Mutating a nanobody against glutaredoxin

The target is glutaredoxin: MTDAATRIGDLVKTNDVVLFMKGTPLFPQCGFSSRAIAILDRLGATYETVDVLQDPEIRQGIKAYSDWPTIPQLYVKGEFVGGSDIMMEMFESGELQQLVTAEA

The starting nanobody is: QVQLVESGGGLVQPRGSLRLSCAASGFTSPRGVMSWYRQAPGKEREMVSTISIREGETNYSDSVKGRFTISRDNAKNTVYLHMNSLKPEDTAVYYCNARTARENPWGQGTQVTVSS

Folding the sequences together gives this model.
Amino acid sequence: MTDAATRIGDLVKTNDVVLFMKGTPLFPQCGFSSRAIAILDRLGATYETVDVLQDPEIRQGIKAYSDWPTIPQLYVKGEFVGGSDIMMEMFESGELQQLVTAEA
Amino acid sequence: QVQLVESGGGLVQPRGSLRLSCAASGFTSPRGVMSWYRQAPGKEREMVSTISIREGETNYSDSVKGRFTISRDNAKNTVYLHMNSLKPEDTAVYYCNARTARENPWGQGTQVTVSS
Repeated sequence: MTDAATRIGDLVKTNDVVLFMKGTPLFPQCGFSSRAIAILDRLGATYETVDVLQDPEIRQGIKAYSDWPTIPQLYVKGEFVGGSDIMMEMFESGELQQLVTAEA
Repeated sequence: QVQLVESGGGLVQPRGSLRLSCAASGFTSPRGVMSWYRQAPGKEREMVSTISIREGETNYSDSVKGRFTISRDNAKNTVYLHMNSLKPEDTAVYYCNARTARENPWGQGTQVTVSS
């Protein structure tokens, strides 16, 4: 098992949209993670998820990776975007749509 | 434009206490996190503690857990770092930082010196 920072880096750099969440898209385990999934689904985004409840090393490591104290955490094109509150703000402004659907 | 002003640094003896303040102005969104970082001479800047603006969730580096407490006064848009049981290793410039959807401002820093 490689260290958490390496694993997180690989995931966020090899996938365009990654959401670290509690639970899964079908069975989210907290309201903040549920909101994050609902936002991504409303945008029609293609995304990967990581259930931090199934991976304690990632759960601890993701907070240090971003210096962000909460779950969920959204990464787009290798860059940390924010948690549920930032996603909601960007969704309301239209900025998140532009970020997750831009191809070229 | 968010601006951050730190205060409360100074000279303190080992095992002493200090409270740092970071006053934020110009916030247009109450979302994101506020954090304390520090940089000792010859070292990289490191995260000390962070608090989410709306959720109030906190995180601490291992080197300060149990000794430092971050808190926020939402009415004053001010974040505090309560530092207890200070050690010479805590000597650094302490910086306040905010991360929002559009901005990632830093304060100018406040010096904390722990010396006998």

The site includes the target's loop of Asp67, Trp68, Pro69 and Thr70, helical residues such as Phe32, Lys63 and Ile86, and an acidic patch containing Asp85, Glu89 and Glu95. All three nanobody CDR loops reach it, as do framework residues Tyr37 and Met47. Numbering is sequential along each chain and follows no antibody scheme.

Every structure here is a computer model, and every effect on binding is predicted from those models rather than measured. Each variant is made from, and compared with, the template, meaning the best design so far.

1. What does p.Gly32Ala do in CDR1? It is predicted to impair binding. The binder's Gly32 only grazes target Trp68 and Ile86, and with alanine the model finds no reliable placement for the nanobody. There may be little room for a methyl group, or the loop may need a backbone shape that glycine adopts more easily.

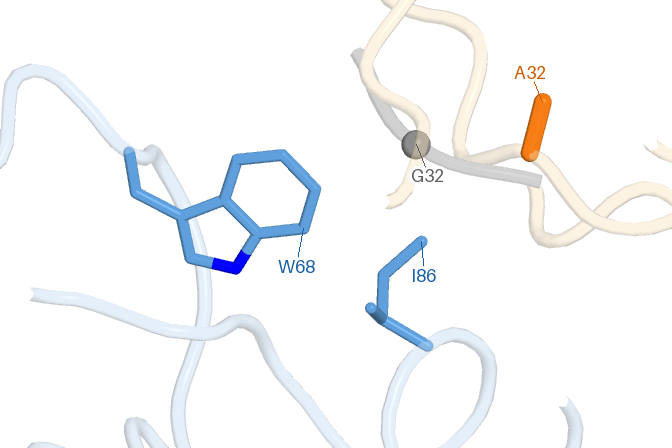
Position 32 in p.Gly32Ala is shown by target Trp68 and Ile86, with old side chains gray, new ones orange and target residues blue in the close-ups. These views use one predicted model apiece and draw its polar contacts as dashes; the discussion ignores those that don't recur across predictions.

2. How does p.Ser29Arg/p.Glu57Met fare? This variant is predicted to bind worse. In the template, CDR1 Ser29 hydrogen-bonds to target Glu89, and CDR2 Glu57 rests against target Thr70. Arginine might seem a natural partner for Glu89, but the variant has no dependable pose, and either mutation could be responsible.

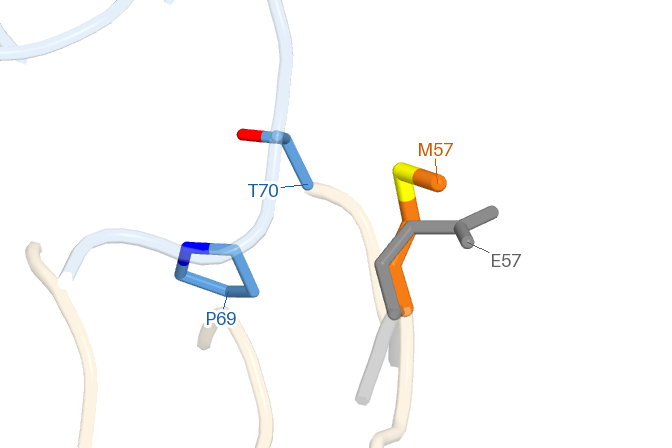
The p.Glu57Met mutation is shown with target Pro69 and Thr70.

3. What follows from p.Thr58Tyr in CDR2? It is predicted to improve binding greatly, and it becomes the template. Tyrosine, like threonine, only brushes target Pro69, so direct contact does not explain the gain. Elsewhere, the binder's Gly32 backbone gains a hydrogen bond to target Asp85, while the binder's Arg54 loses its salt bridge to that aspartate and its Glu55 is no longer near that like charge. A small shift in how the nanobody sits may be the cause.

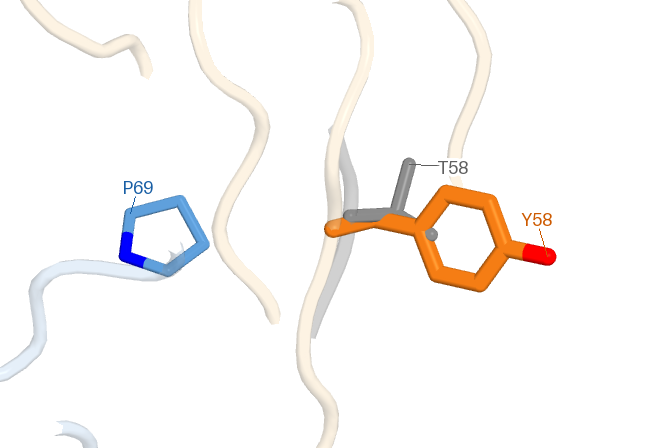
The p.Thr58Tyr mutation is shown with target Pro69.

4. What is the effect of p.Ser52Arg in CDR2? It is predicted to destabilize the complex severely. The binder's Ser52 lies at the edge of contact with target Pro69 and Thr70, and the arginine variant cannot be placed with confidence. A long, charged side chain may crowd this uncharged part of the target loop.

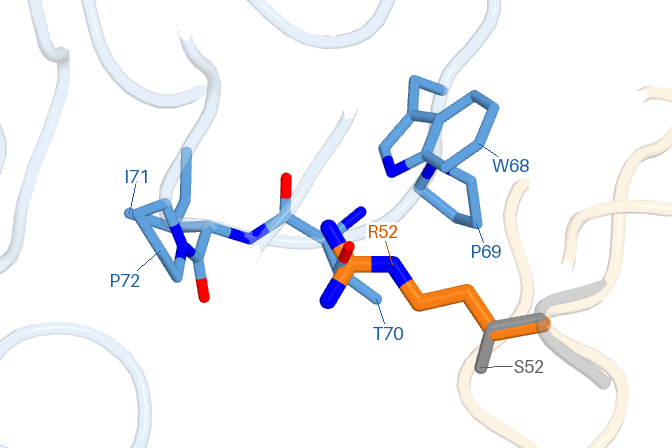
The p.Ser52Arg variant is laid onto the template's pose, beside target Trp68, Pro69, Thr70, Ile71 and Pro72.

5. And p.Thr50Ser/p.Ser52Arg together? The pair is predicted to bind far worse. The binder's Thr50 packs against target Pro69, and serine lacks its methyl group. The pose is again uncertain, but since Arg52 does this alone, the cost of Ser50 is unknown.

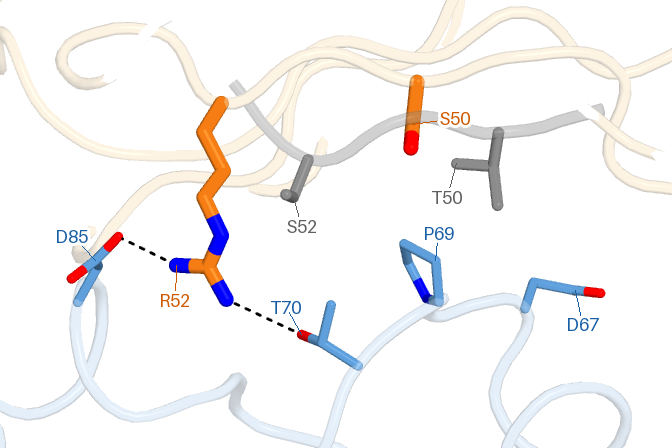
The p.Thr50Ser/p.Ser52Arg mutations are shown with target Asp67, Pro69, Thr70 and Asp85.

6. What comes of p.Gly32Asn/p.Arg102Gln? The combination is predicted to be highly damaging, with no clear binding arrangement. In the template, the Gly32 backbone bonds to target Asp85, and CDR3 Arg102 forms salt bridges with target Glu89 and Glu95. Neutral glutamine cannot keep that charge pairing, and asparagine may disturb CDR1, but the two effects cannot be separated.

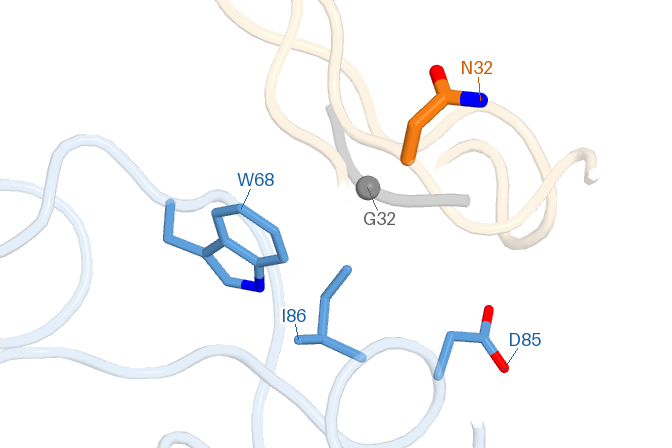
The p.Gly32Asn mutation is shown with target Trp68, Asp85 and Ile86.

7. How does p.Glu55Asp in CDR2 compare? It is predicted to impair binding sharply. The template's Glu55 lies against target Phe32 and Thr70, whereas the aspartate variant has no trustworthy pose. The charge is unchanged, which suggests that glutamate's extra methylene supplies useful reach and packing.

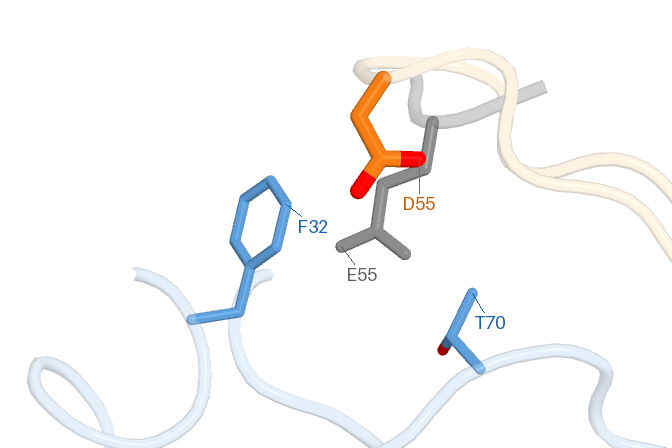
The p.Glu55Asp mutation is shown with target Phe32 and Thr70.

8. What happens with p.Arg99Tyr in CDR3? A large destabilization of the complex is predicted. The binder's Arg99 hydrogen-bonds to the backbone of target Ser66 and Asp67 while lying against target Trp68 and Phe80. With tyrosine the docking is unresolved. Its rigid ring probably cannot replace a flexible chain tipped with several hydrogen-bond donors.

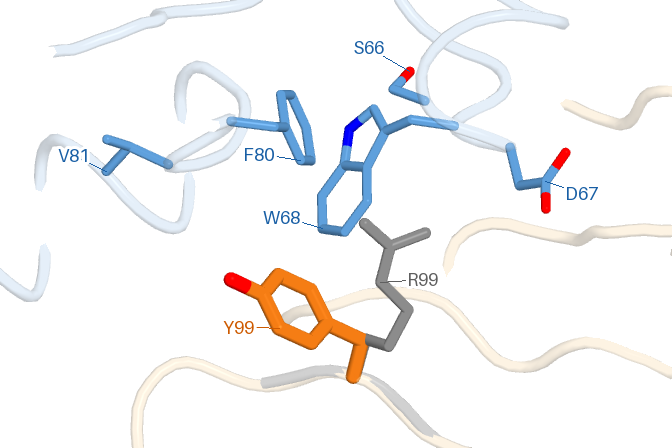
The p.Arg99Tyr variant is laid onto the template's pose, beside target Ser66, Asp67, Trp68, Phe80 and Val81.

9. Where does p.Tyr58Met/p.Asn59Leu in CDR2 lead? It is predicted to bind better, and both mutations enter the template. Met58 stays as marginal to target Pro69 as tyrosine was. Asn59 packed only against Pro69, whereas Leu59 also reaches target Lys63 and Asp67, plausibly covering their nonpolar portions. The binder's Glu57 gains contact with Pro69 too. Around target Asp85, the binder's Arg54 salt bridge and the nearby like charge of its Glu55 return, and its Gly32 hydrogen bond goes. This comparison alone cannot credit either mutation.

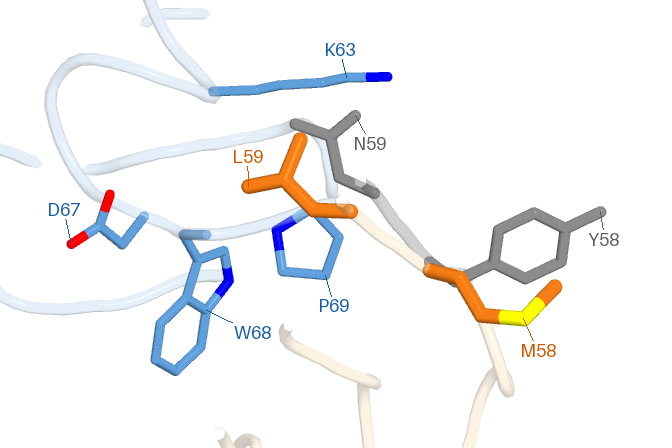
The p.Tyr58Met/p.Asn59Leu mutations are shown with target Lys63, Asp67, Trp68 and Pro69.

10. What does p.Gly32Ala do on this template? It is predicted to bind much worse, and the nanobody's placement becomes doubtful. Here the binder's Gly32 only skims target Trp68 and Ile86 and lacks the bond to target Asp85. A need for glycine's small size or flexibility therefore seems a likelier explanation than that bond.

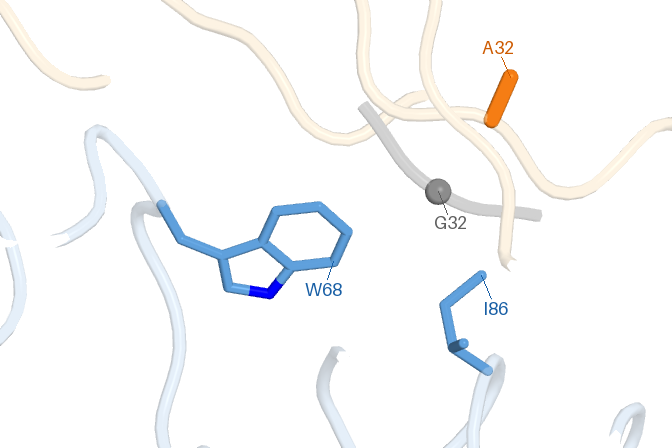
The p.Gly32Ala variant is laid onto the template's pose, beside target Trp68 and Ile86.

11. How does the complex respond to p.Leu59Trp? The mutation is predicted to be very damaging. The binder's Leu59 nestles against target Lys63, Asp67 and Pro69, while tryptophan yields no convincing pose. Both are hydrophobic, so the broad indole ring is probably the wrong size or shape.

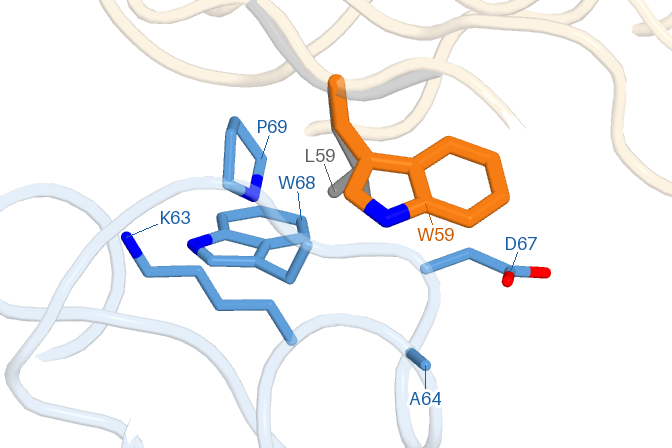
The p.Leu59Trp variant is laid onto the template's pose, beside target Lys63, Ala64, Asp67, Trp68 and Pro69.

12. What about p.Arg31Leu/p.Leu59Tyr? It is predicted to impair binding heavily, leaving the pose undetermined. CDR1 Arg31 lies against target Asp85, so leucine removes a positive charge beside an acid. Tyrosine puts a ring where the binder's Leu59 meets target Lys63, Asp67 and Pro69. Either could explain the result.

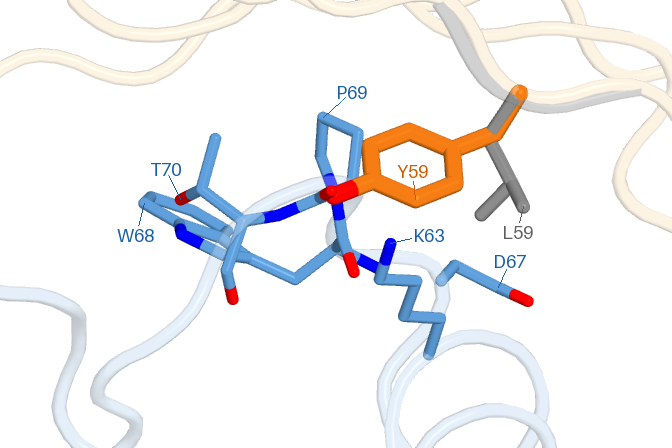
The p.Leu59Tyr mutation is laid onto the template's pose, beside target Lys63, Asp67, Trp68, Pro69 and Thr70.

13. What results from p.Leu59Asn, which restores the starting residue? Far worse binding is predicted. Leucine's packing against target Lys63, Asp67 and Pro69 gives way to an unreliable pose. Because the binder's Met58 stays, this isolates the value of Leu59 in this template. Asparagine is similar in size but polar, so nonpolar packing is the likely advantage.

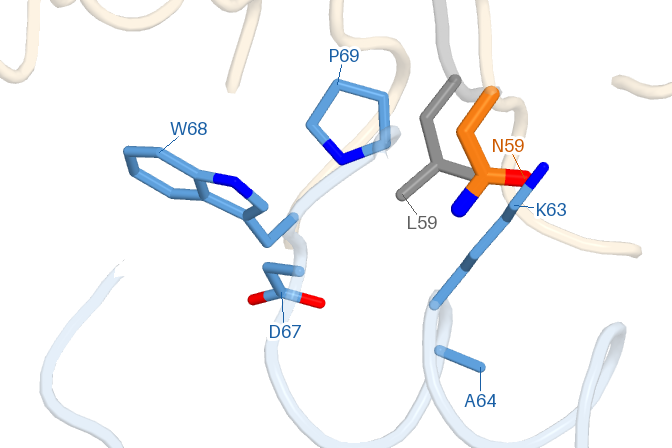
The p.Leu59Asn mutation is shown with target Lys63, Ala64, Asp67, Trp68 and Pro69.

14. What does p.Ser29Asn change in CDR1? It is predicted to be advantageous and is carried into the template. The binder's Ser29 by now only grazes target Glu89, and Asn29 has no lasting target contact. The binder's Gly32 regains its backbone hydrogen bond to target Asp85 as its Arg54 loses the salt bridge there. The benefit appears indirect, perhaps through the shape of CDR1.

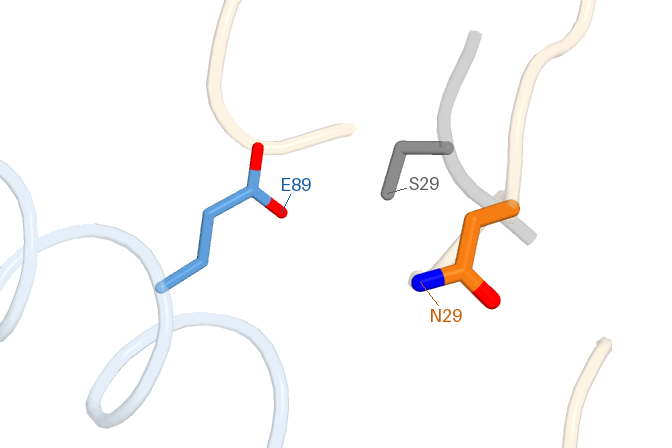
The p.Ser29Asn mutation is shown with target Glu89.

15. How does p.Ser52Leu/p.Thr100Ala turn out? It is predicted to destabilize the complex greatly, and no firm pose emerges. The binder's Ser52 lightly touches target Pro69 and Thr70, and CDR3 Thr100 just reaches target Ile86. Crowding at position 52 would fit the arginine variants too, but Ala100 may contribute.

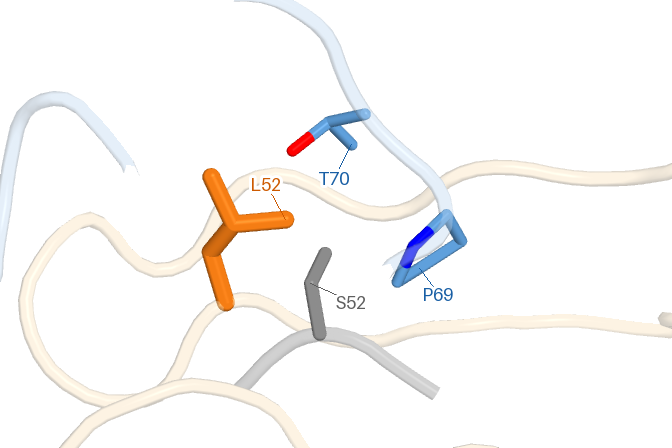
The p.Ser52Leu mutation is shown with target Pro69 and Thr70.

16. What does p.Leu59Trp do with Asn29 present? It is predicted to bind far worse. The template's Leu59 now contacts target Trp68 as well as Lys63, Asp67 and Pro69, and tryptophan again leaves the docking uncertain. This spot seems to suit a compact aliphatic side chain.

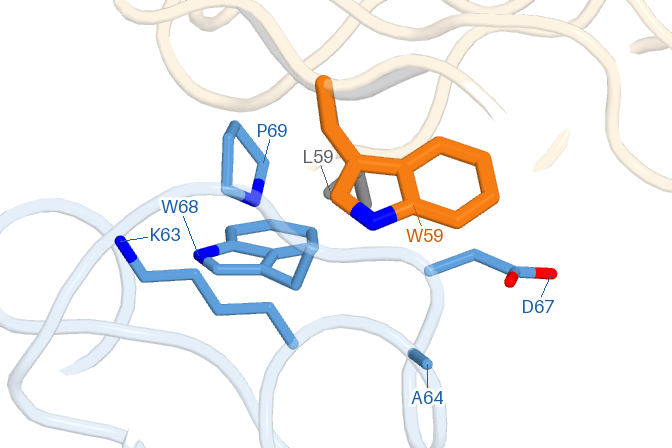
The p.Leu59Trp variant is laid onto the template's pose, beside target Lys63, Ala64, Asp67, Trp68 and Pro69.

The best design is variant 14, which differs from the start by p.Ser29Asn/p.Thr58Met/p.Asn59Leu. It is predicted to bind far better than the starting nanobody, with moderate confidence in the modelled interface.

Its sequence is: QVQLVESGGGLVQPRGSLRLSCAASGFTNPRGVMSWYRQAPGKEREMVSTISIREGEMLYSDSVKGRFTISRDNAKNTVYLHMNSLKPEDTAVYYCNARTARENPWGQGTQVTVSS

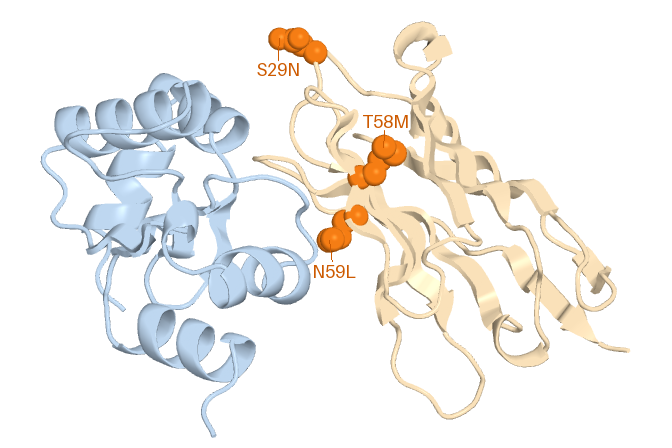
The whole final complex is shown with the target pale blue, the binder pale orange and side chains that differ from the start as orange spheres.

What does this target want from a binder? The predictions favor close packing around its loop from Asp67 to Thr70. On the binder, that means a medium-sized nonpolar leucine at 59, an arginine at 99 that bonds to the target backbone, and a glutamate at 55 long enough to reach target Phe32. The binder's Val33, Tyr37, Met47, Thr50 and Glu57 also contact this loop, though none is tested alone.

Toward the target's acidic patch, the predictions favor glycine at binder position 32, whose backbone can bond to target Asp85. The binder's Arg31 and Arg102 offer complementary charge, and its Ala101 packs against target Ile86 and Glu89, but their individual worth is unresolved. Binder positions 29 and 58 can change predicted binding with little direct contact. The predictions argue against giving position 32 a side chain, enlarging 52, shortening 55, putting tyrosine at 99, or making 59 bulky or polar.